The target is an RNA polymerase sigma-70 region 2 domain-containing protein from Cytophagales.

Target sequence: MKNDQLFWQKLVQGDKKVVEEIFQLNVPVLFKYGRRFSDDDRLIDECILHVFLDIWKNRLQLKDEGQIKLFLMKKLRQKIESKEQGTQLRRA

Starting binder sequence: MAKIARKFFDALDEAEDIDEIFFVLIVALDVFKFYSREAGIKEDSPAYLEVMREYRKFYAAISAQDGKPFNPKVVEEVREQGRKVLNLIFGTLA

The predicted pose of the binder on its target:
């Protein structure tokens, strides 16, 4: 809780180093989690890229989103599912 | 590898400031390290060392801008340094 609150505060302040640290700490768990929803490792990596780019681009709107790890896992799942849903819609 | 490389180059081209460029390269370096191990590319190989050398130059250029005001010319210089690193990463993994 307290360290997570500091992350959100530093993110809003534009501290890119705190985002770099959080990325490095969480990439292994995010990749493992992403494999629950896709067997395509390169798709998982693409989705991880966009999760962190979206966090940075929208940082002023991300205030105290709770536990960082759970937030990242939720965003990764949403990105992976969006890719699968978009593919199905195009085919149908 | 070509499809994922295109995603990184697109993200680099779309980046609006040096901080976004920085995050593209952080993720790209992690991709490089992971797939180099999968491909059996040793960390002491000339190709691997060249990627790391160029990444360190890029990282130093980003760090030199800490606290400085926005400058579009600097953004384009940093983008091109990032592009050089991406070319080395995905050229080595190809």
């Amino acid at each position: 809780m307290k360290n997570d609150q500091l992350f959100w505060q530093k993110l809003v302040q534009g501290d890119k180093k705190v985002v770099e640290e959080i990325f490095q700490l969480n990439v292994p768990v995010l990749f493992k989690y992403g494999r629950r929803f896709s067997d395509d490792d390169r798709l998982i990596d693409e989705c991880i890229l966009h999760v962190f780019l979206d966090i940075w681009k929208n940082r002023l709107q991300l205030k105290d989103e709770g536990q960082i790890k759970l937030f990242l896992m939720k965003k990764l799942r949403q990105k992976i599912e969006s890719k699968e849903q978009g593919t199905q819609l195009r085919r149908a | 590898m070509a499809k994922i490389a295109r995603k990184f180059f697109d993200a680099l081209d779309e980046a609006e400031d040096i901080d976004e460029i920085f995050f593209v390269l952080i993720v790209a370096l992690d991709v490089f390290k992971f797939y180099s191990r999968e491909a059996g590319i040793k960390e002491d190989s000339p190709a691997y060392l060249e990627v790391m050398r160029e990444y360190r130059k890029f990282y130093a250029a980003i760090s030199a801008q800490d606290g400085k005001p926005f400058n579009p010319k600097v953004v384009e210089e940093v983008r091109e340094q990032g592009r050089k690193v991406l070319n080395l990463i995905f050229g080595t993994l190809a």

Every structure we look at is a computed model of the two proteins together, and every binding outcome is a prediction rather than a measurement.

## Round 1: M1R/K7H

If we introduce M1R/K7H, what we see is looser predicted binding. In the starting binder, Met1 only grazes the target's Arg42, while Lys7, on helix 1, forms a salt bridge with the target's Glu46. The variant cannot be placed on the target with confidence, so we have no new contacts to read. A shorter, mostly neutral histidine might lose that bridge, and an arginine might repel Arg42, but both ideas are conjecture. The starting design remains the running best.

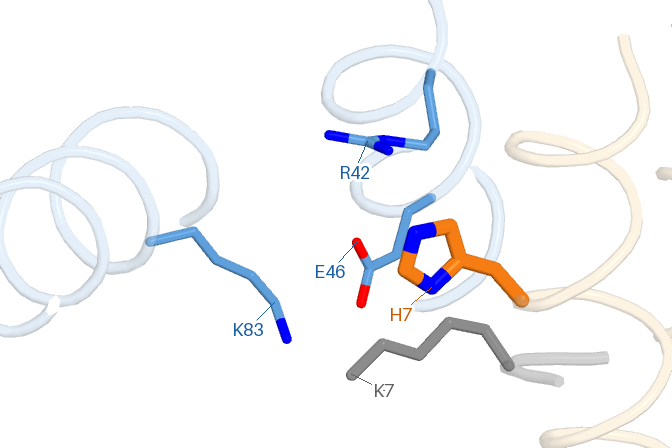
K7H near target Arg42, Glu46 and Lys83, with the old side chain in gray, the new one in orange and target residues in blue. These views use one predicted model apiece and draw its polar contacts as dashes; the description keeps to bonds found in a majority of the models.

## Round 2: I4L/D30H

The sequence containing I4L/D30H is predicted to bind the target far more tightly. On helix 1, Leu4 keeps isoleucine's contacts with target Arg42 and Asp45 and also reaches Glu46. On helix 2, His30 still lies against target Phe23, now touches target Val27, and hydrogen-bonds to Asp45. Elsewhere, binder Phe34 settles against target Phe31, and binder Tyr59 against target Glu20. The fit seems closer overall, though we cannot divide the credit between the mutations. Both enter the running best.

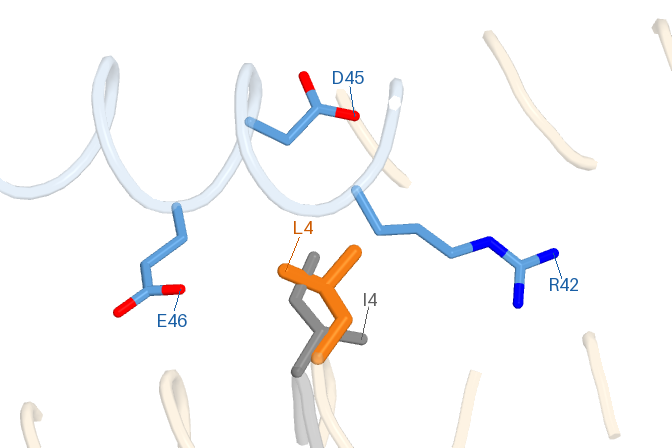
I4L beside target Arg42, Asp45 and Glu46.

## Round 3: F34K

For F34K, the model gives us improved binding to the target. Phenylalanine at this helix 2 position rests against the target's Phe31. Lysine preserves that contact and adds a salt bridge to target Asp45. Notice how it can do both jobs, with a hydrocarbon stem for packing and a charged tip for pairing. That probably explains the gain, which comes even though binder Lys7 now sits near another positive charge, target Lys83. We carry Lys34 forward.

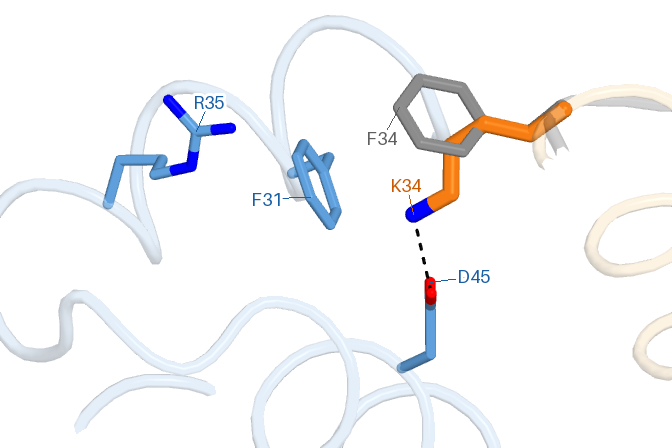
F34K with target Phe31, Arg35 and Asp45.

## Round 4: L4A

If we introduce L4A, predicted binding holds about steady. Of leucine's three target partners, Arg42, Asp45 and Glu46, the little alanine keeps only Arg42. Binder His30 also loses its hydrogen bond to Asp45. Apparently neither that bond nor a large side chain at position 4 is essential in this setting. The running best keeps Leu4.

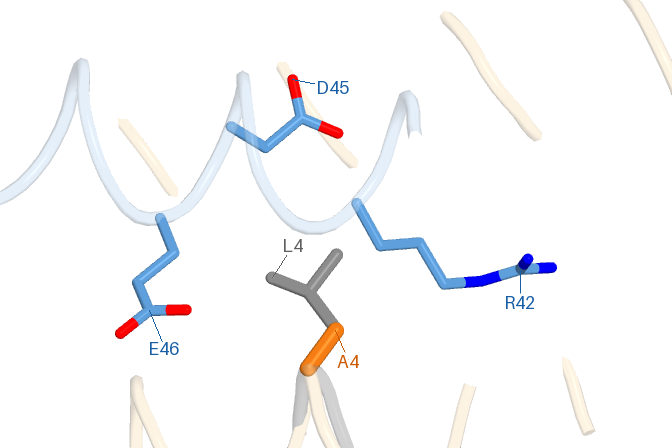
L4A facing target Arg42, Asp45 and Glu46.

## Round 5: E20D/Y35K

The sequence containing E20D/Y35K binds far more loosely in the model. These positions lie toward opposite ends of helix 2. Binder Glu20 leans on target Lys57, whereas the shorter aspartate merely brushes Leu53 and Trp56. Binder Tyr35 contacts target Arg42 and hydrogen-bonds to Asp45, whereas lysine gives up both and scarcely reaches target Asp41. Both ends lose contacts, so either mutation could be responsible, and we keep neither.

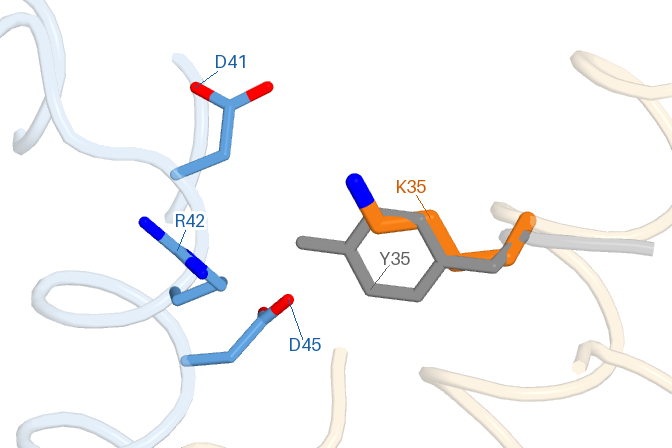
Y35K near target Asp41, Arg42 and Asp45.

## Round 6: K7M/Y59F

The prediction for K7M/Y59F is severely impaired binding. Met7 lies against target Glu46 and Leu49, but has no charge to sustain lysine's salt bridge. On helix 3, Phe59 still touches target Glu20, but lacks the hydroxyl that hydrogen-bonds to it. Binder Tyr55 picks up a bond to that glutamate, and binder Ile62 gains a contact with target Lys16 as binder Phe23 loses one. These adjustments seem a poor substitute for the two original polar links, although we cannot say which link matters more. The running best stands.

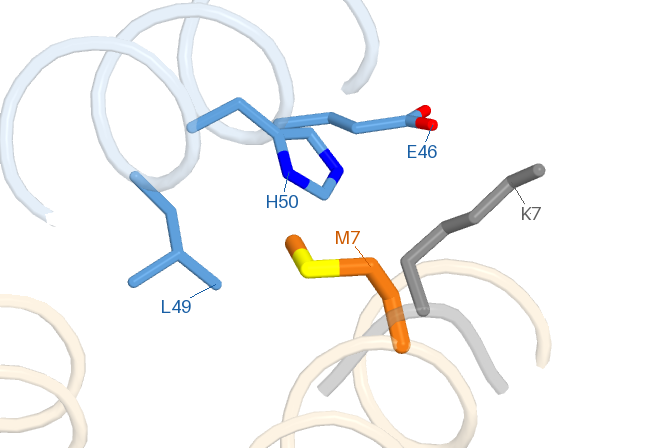
K7M alongside target Glu46, Leu49 and His50.

## Round 7: F23I/H30D

If we introduce F23I/H30D, we see tighter predicted binding. On helix 2, the binder's Phe23 touches target Lys16, Val19 and Trp56. Isoleucine lets go of Lys16 and adds Phe52 and Leu53, suggesting that a compact, branched side chain sits better in this hydrophobic patch.

Position 30, meanwhile, returns to aspartate, keeping its contacts with target Phe23 and Val27 but losing the hydrogen bond to Asp45. Binder Tyr59 also gains a contact with target Lys17. The isoleucine is a tempting explanation, but we never see it introduced alone. Both mutations go into the running best.

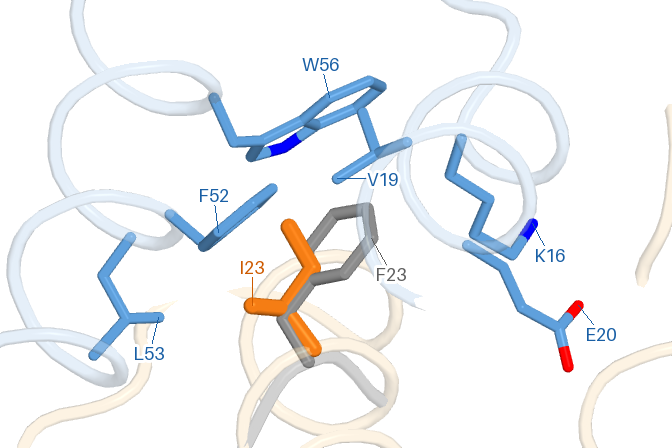
F23I among target Lys16, Val19, Glu20, Phe52, Leu53 and Trp56.

## Round 8: D30L

The sequence containing D30L is expected to bind far more loosely. You might think leucine would suit aspartate's hydrophobic neighbors, target Phe23 and Val27. Yet it loses Phe23 and lies against Val27 and the polar Gln24. Along helix 2, binder Phe22, Ile23 and Val27 lose their respective contacts with target Lys17, Val19 and Phe23, although binder Val27 gains target Phe52. Leucine seems to disturb how the whole helix sits, and we stay with Asp30.

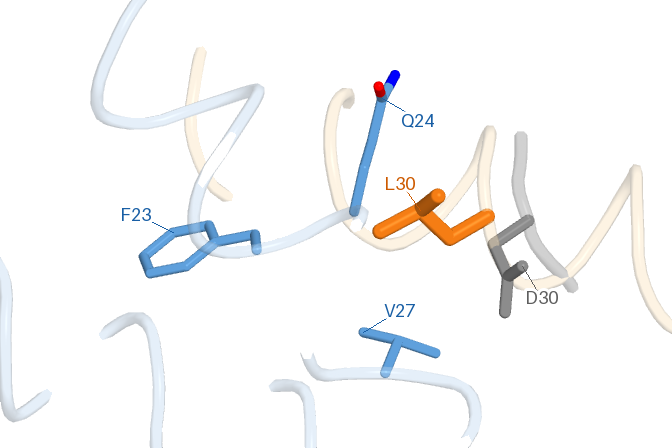
D30L next to target Phe23, Gln24 and Val27.

## Round 9: E20M

For E20M, the model reports essentially unaltered binding. Methionine retains glutamate's contact with target Lys57 and spreads onto Leu53 and Trp56. That looks like a reasonable hydrophobic match, and the contacts do not explain why it brings no benefit. The running best keeps its Glu20.

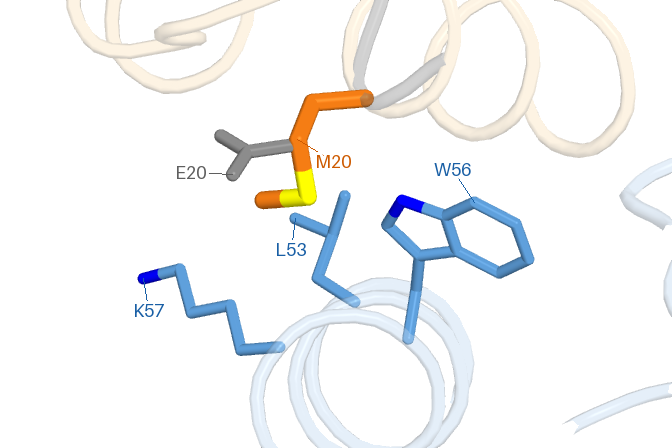
E20M by target Leu53, Trp56 and Lys57.

## Round 10: D30N

If we introduce D30N, what we see is steady binding in the model. Asparagine is close to aspartate in size and shape, and touches the same target residues, Phe23 and Val27. So the negative charge appears dispensable. Set beside the leucine result, this suggests that polarity or shape matters more here. We continue with Asp30.

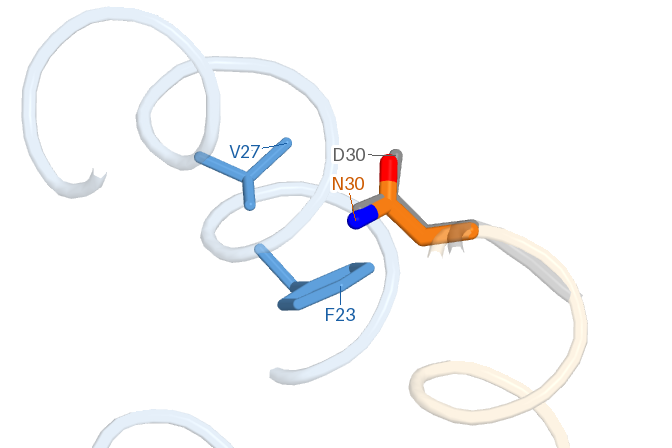
D30N against target Phe23 and Val27.

## Round 11: A11F/Y35W

The sequence containing A11F/Y35W is predicted to bind about as tightly as the running best. On helix 1, Ala11 hardly reaches target Leu49 and Leu53, while phenylalanine contacts both, plus His50. Trp35 preserves tyrosine's hydrogen bond to target Asp45 and lies against Phe31, Asp41 and Arg42. One like-charge pairing disappears, between binder Lys7 and target Lys83, and another appears, between binder Asp30 and target Asp45. Gains and costs may cancel, or each may be small. Neither mutation is kept.

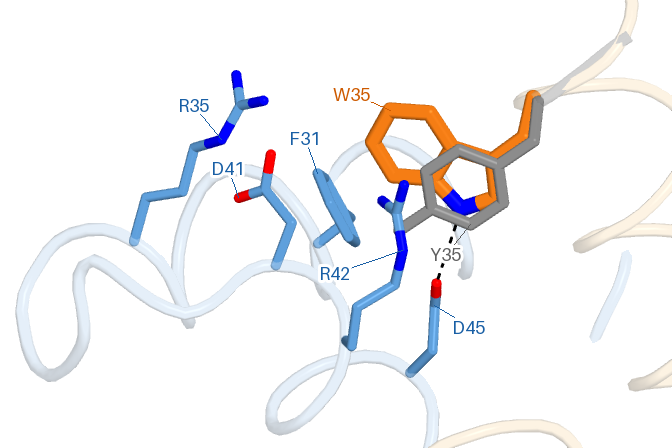
Y35W with target Phe31, Arg35, Asp41, Arg42 and Asp45.

## Round 12: I26Y

The computed result for I26Y is impaired binding. Ile26, in the middle of helix 2, nestles against target Glu20 and Phe23. Tyrosine keeps both and adds a hydrogen bond to target Gln24. But look at its neighbors: binder Phe22 loses target Lys17, binder Asp30 loses target Val27, and binder Tyr59 trades packing against Lys17 for a hydrogen bond. Accommodating the ring probably costs more than the new bonds repay, and Ile26 stays.

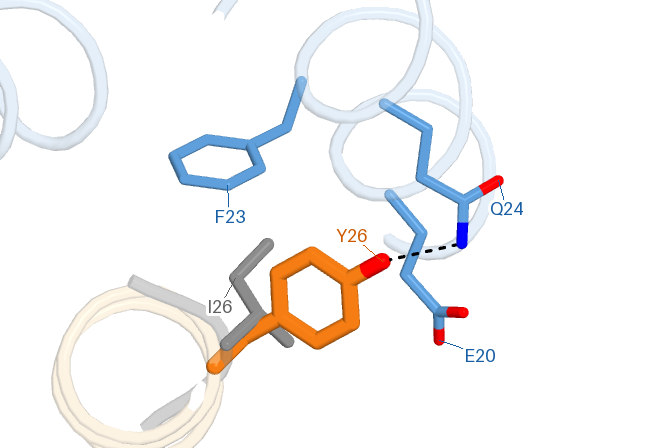
I26Y beside target Glu20, Phe23 and Gln24.

## Round 13: I26H

If we introduce I26H, predicted binding becomes far looser. Histidine also retains target Glu20 and Phe23, and touches Gln24 without a hydrogen bond. Binder Phe22 and Tyr59 both come away from target Lys17, and Tyr59 no longer packs against target Glu20. Two different rings with polar groups now disrupt the same neighborhood, which suggests that this position suits an aliphatic side chain. We keep isoleucine.

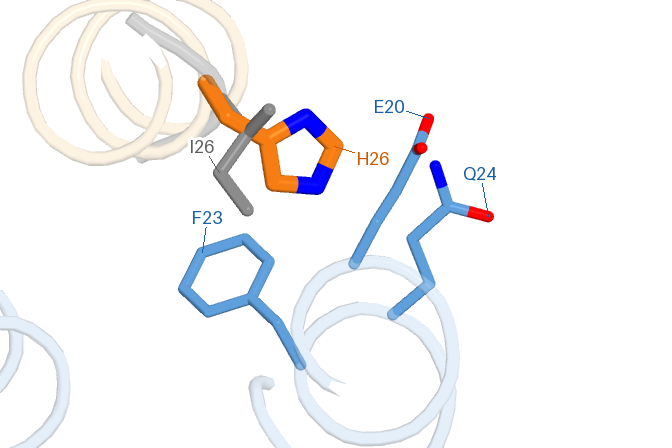
I26H facing target Glu20, Phe23 and Gln24.

## Round 14: F22I

The sequence containing F22I is modelled as binding more loosely. From helix 2, the phenylalanine ring spans target Lys16, Lys17 and Glu20. Isoleucine reaches only Lys16, and binder Tyr59 loses Lys17 as well. Charged residues have hydrocarbon stems too, and a broad ring probably covers them better than a short, branched side chain. Phe22 remains in the running best.

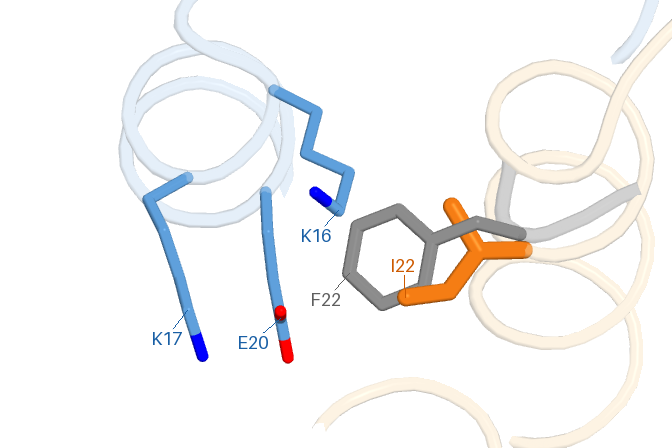
F22I near target Lys16, Lys17 and Glu20.

## Round 15: V27F/Y35L

For V27F/Y35L, the model returns greatly impaired binding. Binder Val27 sits against target Phe23 and Leu49, and phenylalanine adds Ile48 and Phe52. However, binder Ile23, Ile26 and Asp30 lose target Phe52, Phe23 and Val27, respectively. Leu35 touches target Arg42 but cannot make tyrosine's hydrogen bond to Asp45, and binder Lys34 ends up near the like-charged Arg42. Crowding in the center, the missing bond, or both could account for the drop. We take neither mutation forward.

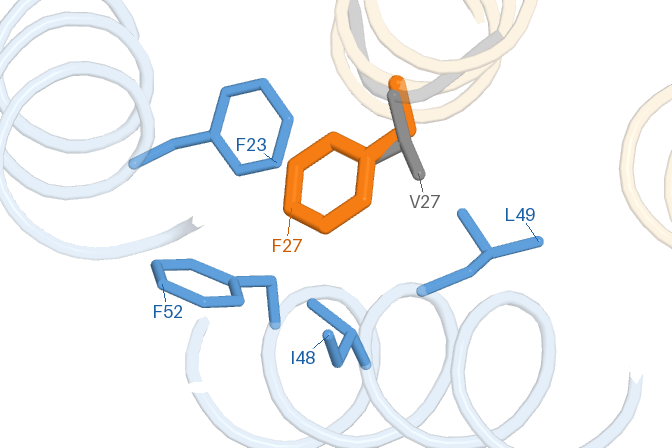
V27F among target Phe23, Ile48, Leu49 and Phe52.

## Round 16: Y35W

If we introduce Y35W alone, we see about the same predicted binding. As in round 11, tryptophan keeps the hydrogen bond to target Asp45 and adds contacts with Phe31, Asp41 and Arg42, while binder Asp30 comes close to the negative Asp45. Either aromatic hydrogen-bond donor appears to serve here, which also implies that A11F contributes little in the earlier pair. Tyr35 stays.

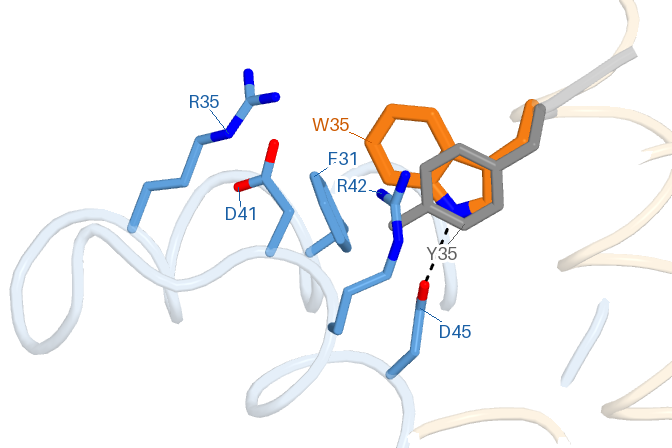
Y35W alongside target Phe31, Arg35, Asp41, Arg42 and Asp45.

## What this target wants

The best design overall is the one from round 7. It differs from the start by I4L/F23I/F34K and is predicted to bind far more tightly, with a confidently modelled interface.

Final binder sequence: MAKLARKFFDALDEAEDIDEIFIVLIVALDVFKKYSREAGIKEDSPAYLEVMREYRKFYAAISAQDGKPFNPKVVEEVREQGRKVLNLIFGTLA

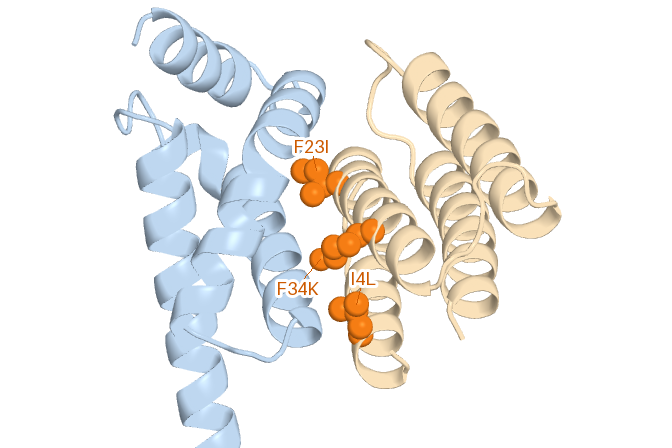
The whole final complex, with the target in pale blue, the binder in pale orange and the side chains that differ from the start as orange spheres.

The predictions favor an interface carried by binder helix 2, with compact aliphatic side chains at its center. Ile23 fits the target's patch of Val19, Phe52, Leu53 and Trp56, while binder Ile26 and Val27 meet target Phe23. Beside them, they favor a broad ring at binder position 22 and a small polar residue, aspartate or asparagine, at 30.

Around that center, they favor partners for the target's acidic residues. The clearest case is binder Lys34, which pairs with target Asp45, with tyrosine or tryptophan at 35 donating a hydrogen bond to the same residue. Binder Lys7 and Tyr59, which engage target Glu46 and Glu20, also look worth preserving, though that evidence comes from paired mutations.

The predictions argue against polar rings at binder position 26, leucine at 30 and isoleucine at 22, and, less certainly, against extra bulk at 27 or losing the aromatic donor at 35. Alanine at 4, phenylalanine at 11 and methionine at 20 appear to be tolerated without helping. So when a mutation adds contacts, check what its neighbors give up, because the predictions favor keeping the whole of helix 2 seated on the target.